Interviewer: The target is an ArsR family transcriptional regulator from the Rhizobium/Agrobacterium group.

Target sequence: MKRASTLLTAMSNPRRLQVLSLIARQEIAVGVLAEQIGLSQSALSQHLAKLRRAGSVKTRRDSQHTYYSCRSAAVLTVLSALEAIAWTEQAAAPSRAKAKVAG

Starting nanobody: QVQLVETGGGLVQPGGSLRLSCTASGYTSDPSSSNWVRQAPGKGLEWLSGIFSYNDRIYYVDSVKGRFTISRDNAKNTLYLQMNSLQPDDTAVYFCARSGSYLLGGGKIYWGQGTQVTVSS

All structures and outcomes here are computed predictions, not laboratory measurements.

The first step is Y102F in the binder's CDR3, numbering sequentially along each chain. What happens?

Designer: Y102 touches the target's A86, and its backbone hydrogen-bonds to E83. The variant ranks higher and becomes the parent, the design that further replacements build on. F102 keeps those contacts and adds the target's W87 and Q90. Without the hydroxyl, the ring probably settles more closely against this helix.

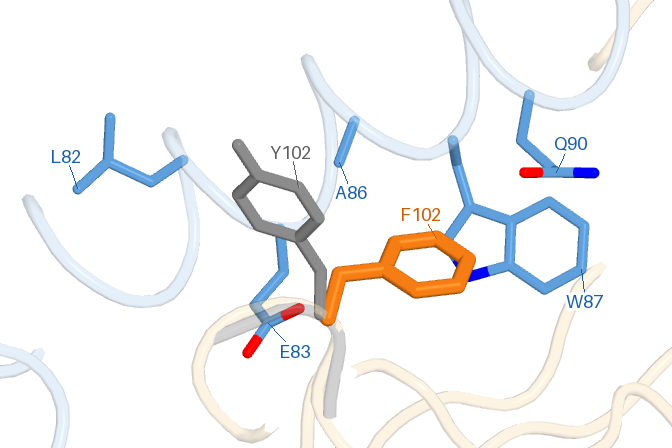
Y102F, with the old side chain gray, the new one orange and target residues L82, E83, A86, W87 and Q90 blue. These views use one predicted model apiece and draw its polar contacts as dashes; the text counts only contacts that most of the models share.

Interviewer: What about N35P in CDR1?

Designer: N35 rests against the target's W87. The modelled interaction gets much weaker. Proline still touches W87, but the binder's W47 loses the target's T88. Proline restricts the backbone and removes its amide hydrogen, which may distort the strand supporting this face.

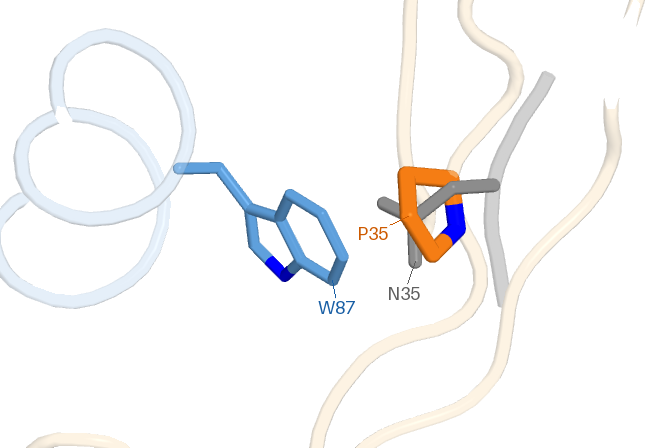
N35P beside target residue W87.

Interviewer: How does S101N in CDR3 fare?

Designer: S101 hydrogen-bonds to the target's S21 and E83. This step ranks far lower. N101 retains only the bond to S21, and the binder's Y54 loses its own bond to that serine. The longer side chain seems to upset a closely fitted polar network.

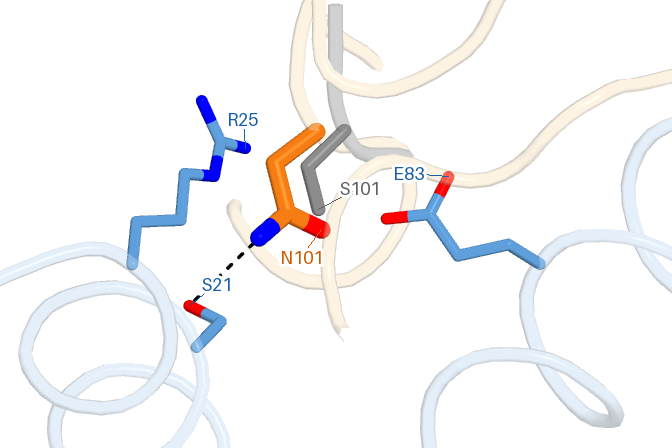
S101N with target residues S21, R25 and E83.

Interviewer: And L103H, in the same loop?

Designer: L103 lies among the target's S21, L79, L82 and E83. Histidine underperforms in silico. The pose shifts, leaving H103 against A86 and W87 with a backbone hydrogen bond to E83. A polar ring probably suits the leucine-lined patch less well.

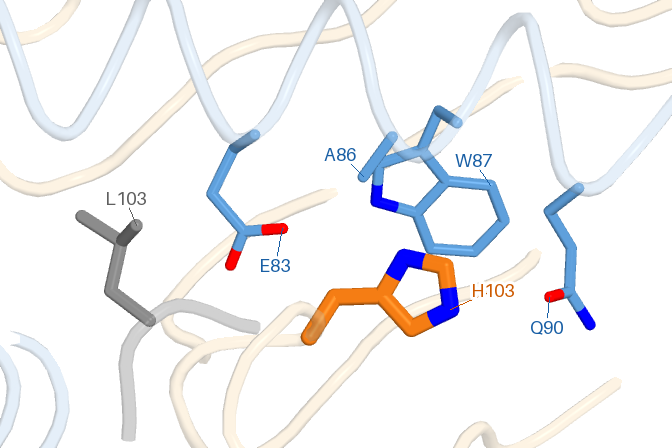
L103H, with the old binder laid onto the new pose, near target residues E83, A86, W87 and Q90.

Interviewer: What does Y54W do in CDR2?

Designer: Y54 hydrogen-bonds to the target's S21 and E83 and also touches A24, L76, L79 and S80. The design ranks far below the parent. W54 bonds to the backbone of S21 and reaches R25, but gives up L76 and the bond to E83. Tyrosine's hydroxyl likely links the target's helices in a way the bulkier indole cannot.

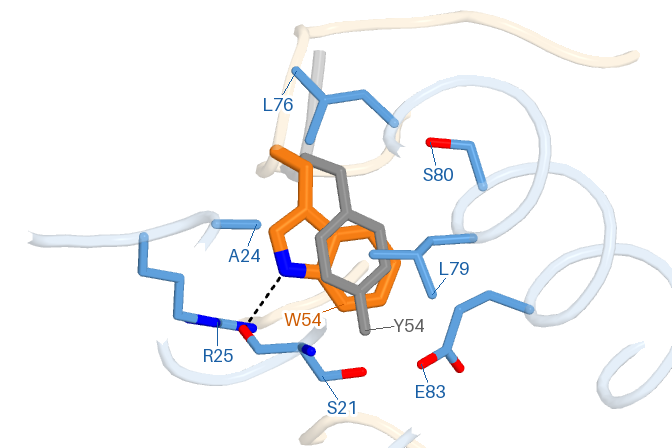
Y54W among target residues S21, A24, R25, L76, L79, S80 and E83.

Interviewer: What comes of S99L in CDR3?

Designer: S99 only grazes the target's W87. Leucine underperforms by a wide margin in silico, and the prediction cannot place the binder reliably. There may be too little room here, though no contacts are available to confirm that.

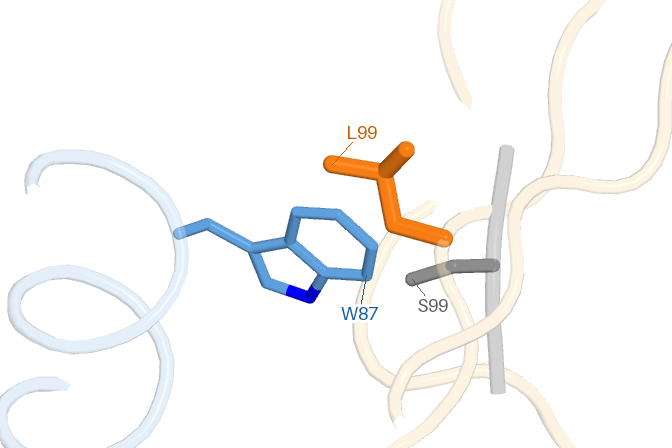
S99L next to target residue W87.

Interviewer: And S99Q at the same position?

Designer: It replaces that same serine at the edge of the target's W87, and it too ranks far lower. Again no dependable arrangement emerges. Since polar and nonpolar replacements fare alike, size is the likelier problem.

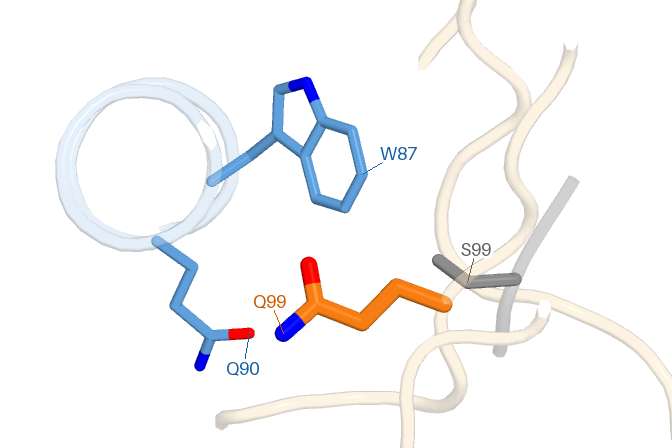
S99Q with target residues W87 and Q90.

Interviewer: How about S53W in CDR2?

Designer: In the parent, S53 hydrogen-bonds to the target's R25. With tryptophan, the modelled interaction gets weaker. W53 leans on A24 and R25 without that bond, and the added surface apparently does not repay the cost of fitting a large ring.

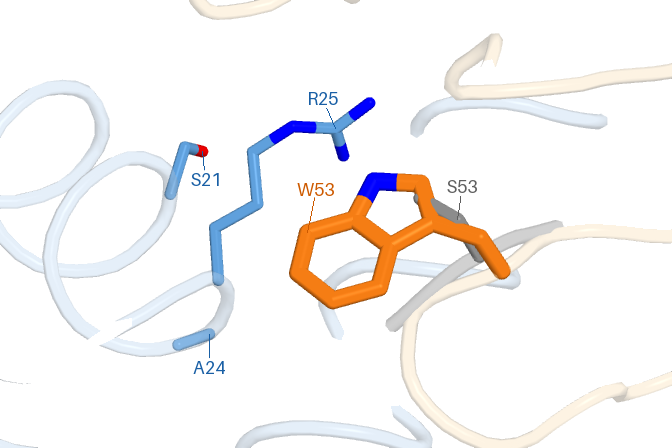
S53W near target residues S21, A24 and R25.

Interviewer: What happens next door, with F52L?

Designer: F52 covers the target's S80, E83, A84 and W87. The variant ranks much lower. L52 only brushes S80, E83 and A84, and the binder's N55 loses its hydrogen bond to S80. Leucine's branched shape may lack the reach to lie along this helix.

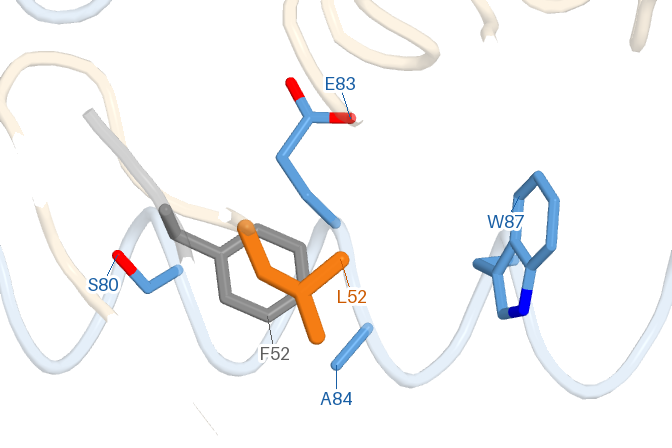
F52L facing target residues S80, E83, A84 and W87.

Interviewer: What does N55R+F102I+L103I do across CDR2 and CDR3?

Designer: N55 touches the target's L76 and bonds to S80. F102 lies against the target's A86, W87 and Q90, and L103 against its S21, L79, L82 and E83. Together the replacements underperform in silico. R55 loses the S80 bond and sits near the target's R71, another positive charge. I102 preserves its contacts, while I103 gains a backbone bond to E83 but leaves S21 and L79. Repulsion or poorer fit could contribute, but this step cannot separate them.

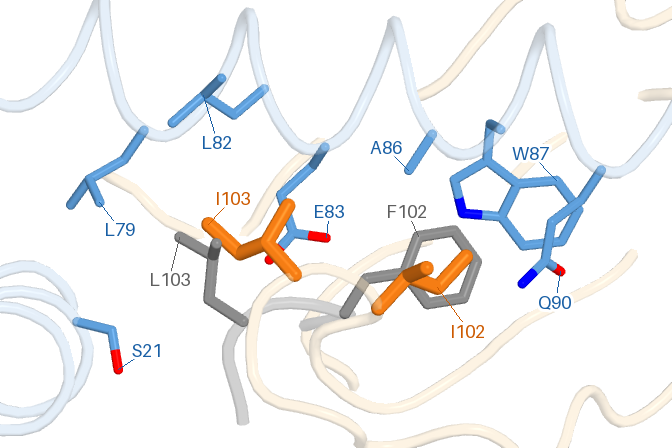
F102I+L103I with target residues S21, L79, L82, E83, A86, W87 and Q90.

Interviewer: And F102I alone?

Designer: The parent's ring spans the target's A86, W87 and Q90. Isoleucine ranks lower. It holds the backbone bond to E83 and touches A86 and W87, but here misses Q90. A short, branched side chain probably covers this surface less fully.

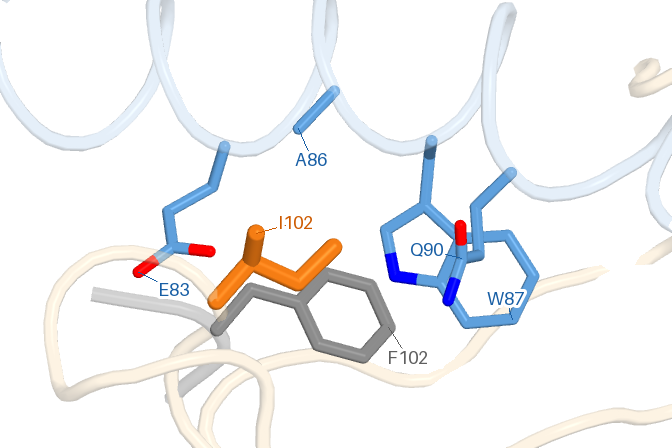
F102I beside target residues E83, A86, W87 and Q90.

Interviewer: What is the effect of S33F in CDR1?

Designer: S33 hydrogen-bonds to the target's W87. The modelled interaction becomes far weaker. F33 meets W87 without a hydrogen bond, while the binder's F52 loses W87 and its Y54 loses the target's L76. The ring likely crowds its neighbours as well as removing a polar partner.

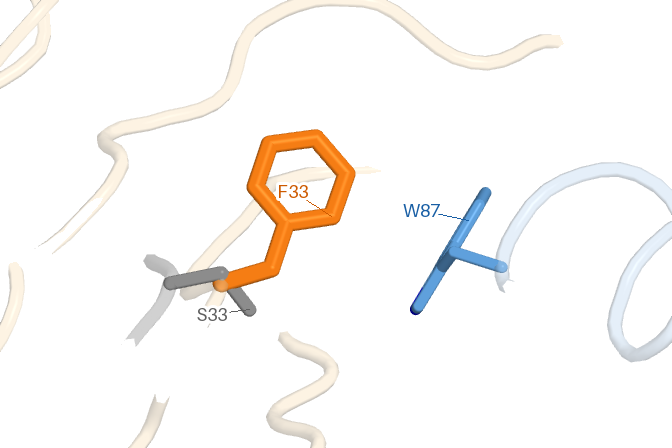
S33F beside target residue W87.

Interviewer: How does F102V compare with the parent?

Designer: F102, again, reaches the target's A86, W87 and Q90. Valine underperforms in silico. Only the A86 contact and the backbone bond to E83 remain, which supports the idea that this position benefits from a broad nonpolar side chain.

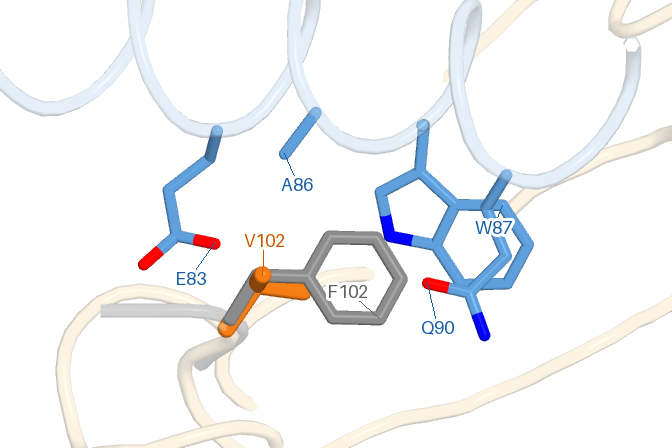
F102V with target residues E83, A86, W87 and Q90.

Interviewer: What about S32R+S33Y+F102L, in CDR1 and CDR3?

Designer: S32 skims the target's R25 and E83, S33 bonds to its W87, and F102 lies over its A86, W87 and Q90. The combination ranks far lower, and the binder's placement is too uncertain to read contacts from. Arginine near R25 and bulk beside W87 are plausible causes, but neither is isolated.

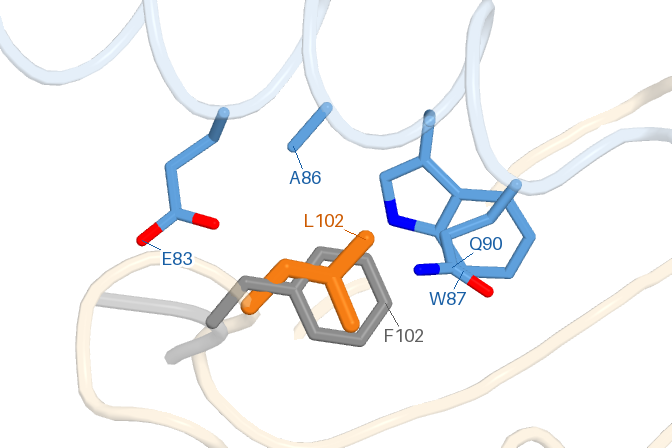
F102L near target residues E83, A86, W87 and Q90.

Interviewer: What follows from N55G in CDR2?

Designer: N55 touches the target's L76 and hydrogen-bonds to S80. The modelled interaction weakens. Glycine hardly reaches L76 and loses the S80 bond, and the binder's Y54 no longer bonds to the target's S21. Asparagine may help hold this loop in position.

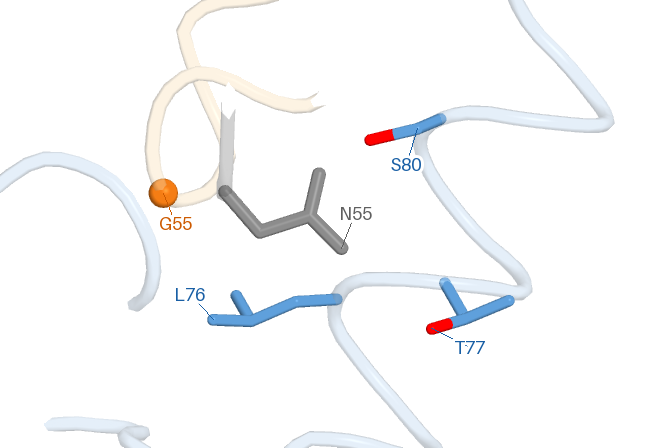
N55G with target residues L76, T77 and S80.

Interviewer: And S32D+N55E+S101G, with a replacement in each CDR?

Designer: S32 lightly contacts the target's R25 and E83, N55 engages its L76 and S80, and S101 bonds to its S21 and E83. This design ranks below the parent. In a shifted pose, D32 forms a salt bridge with R25, E55 finds no lasting partner, and G101 scarcely meets E83. The binder's Y54 also leaves S21. The losses seem to outweigh the salt bridge, though no single replacement can be blamed.

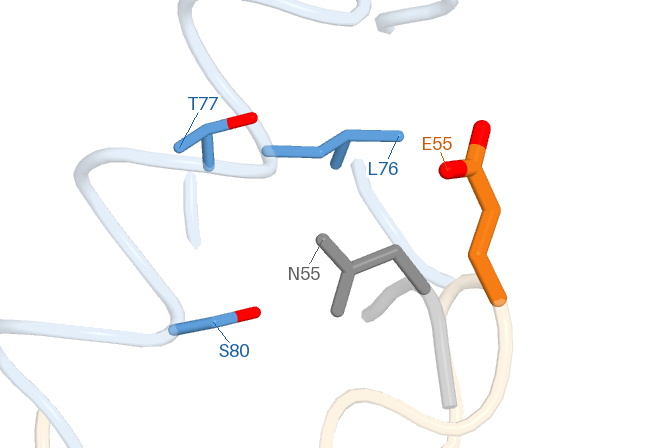
N55E with target residues L76, T77 and S80.

Interviewer: How does S33F+F52T+S53Q turn out, in CDR1 and CDR2?

Designer: S33 and S53 bond to the target's W87 and R25, respectively, and F52 covers its S80, E83, A84 and W87. The variant underperforms heavily in silico. F33 touches A84 and W87, T52 reaches only S80, with a hydrogen bond, and Q53 rests on R25 without one. S33F alone ranks far lower too, so it may be enough to explain this.

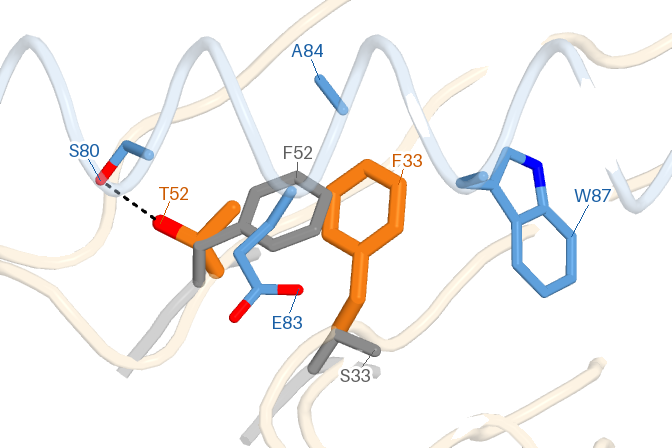
S33F+F52T facing target residues S80, E83, A84 and W87.

Interviewer: What does F52M do?

Designer: It replaces the ring lying on the target's S80, E83, A84 and W87. The modelled interaction gets stronger, and this becomes the parent. M52 gives up W87 but stays against S80, E83 and A84, which leucine only brushes. The binder's Y54 trades the target's S80 for R25, while the binder's S53 loses its bond to R25. A flexible, unbranched chain may follow the helix better, although the contacts alone do not explain the gain.

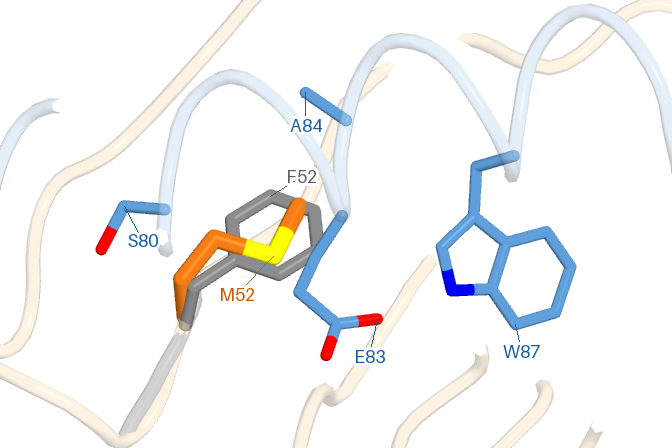
F52M facing target residues S80, E83, A84 and W87.

Interviewer: And R57Q+L104F+G107P, in CDR2 and CDR3?

Designer: R57 grazes the target's T77 and S80, L104 touches its Q18, S21 and L22, and G107 has no consistent contact. The combination outperforms the parent in silico and is kept. F104 touches Q18 and L22 and reaches I37 in place of S21. Q57 skims S80, and P107 still has no regular partner.

The binder's L103 trades the target's S21 and L79 for L17 and a backbone bond to Q18, and the binder's S101 loses its bond to S21. The larger ring may extend the nonpolar contact and proline may stiffen the loop, but the credit belongs to the set.

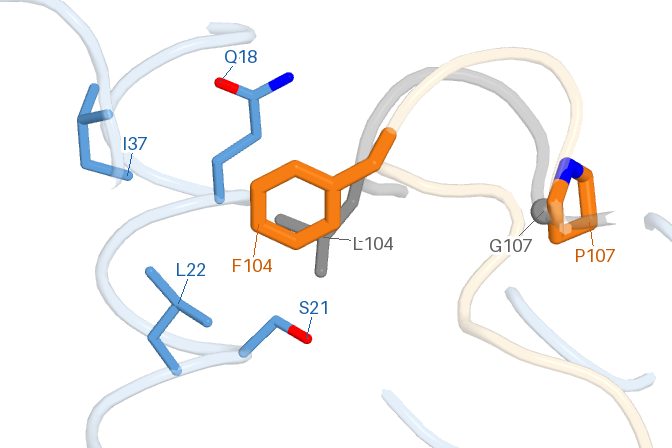
L104F+G107P with target residues Q18, S21, L22 and I37.

Interviewer: Which design is best overall?

Designer: The one carrying F52M+R57Q+Y102F+L104F+G107P. It ranks far higher than the start, and its interface is predicted with confidence.

Final sequence: QVQLVETGGGLVQPGGSLRLSCTASGYTSDPSSSNWVRQAPGKGLEWLSGIMSYNDQIYYVDSVKGRFTISRDNAKNTLYLQMNSLQPDDTAVYFCARSGSFLFGGPKIYWGQGTQVTVSS

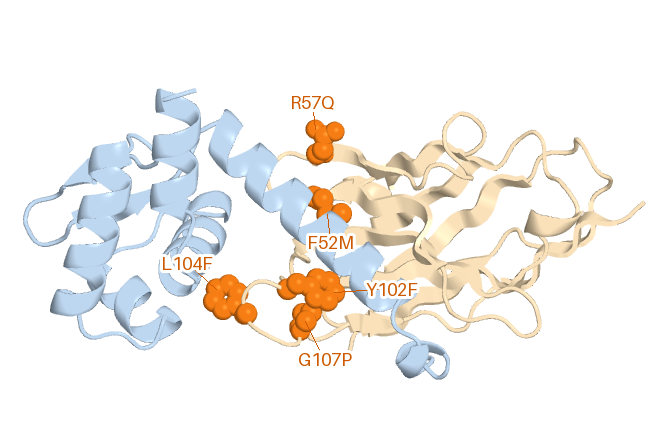
The whole final complex, with the target pale blue, the binder pale orange and side chains that differ from the start as orange spheres.

Interviewer: What does this target want from a binder?

Designer: The predictions favor a binder that surrounds the target's W87 and offers hydrogen bonds to its E83. Around W87, the binder's S33, N35 and S99 supply compact polar side chains, backed by nonpolar W47, A97, I109 and W111. E83 is met by the binder's Y54 and S101 hydroxyls and the backbone of F102, while N55 bonds to the target's S80.

At the binder's nonpolar positions, shape appears to matter. The predictions favor methionine at 52, phenylalanine at 102 and leucine at 103. Phenylalanine at 104, facing the target's L22 and I37, is supported only as part of a combination.

They disfavor bulk at binder positions 33, 53 and 99, proline at 35, leucine at 52, and isoleucine or valine at 102. They also argue against giving up the hydrogen bonds that the binder's Y54, N55 and S101 make to the target's E83 and S80.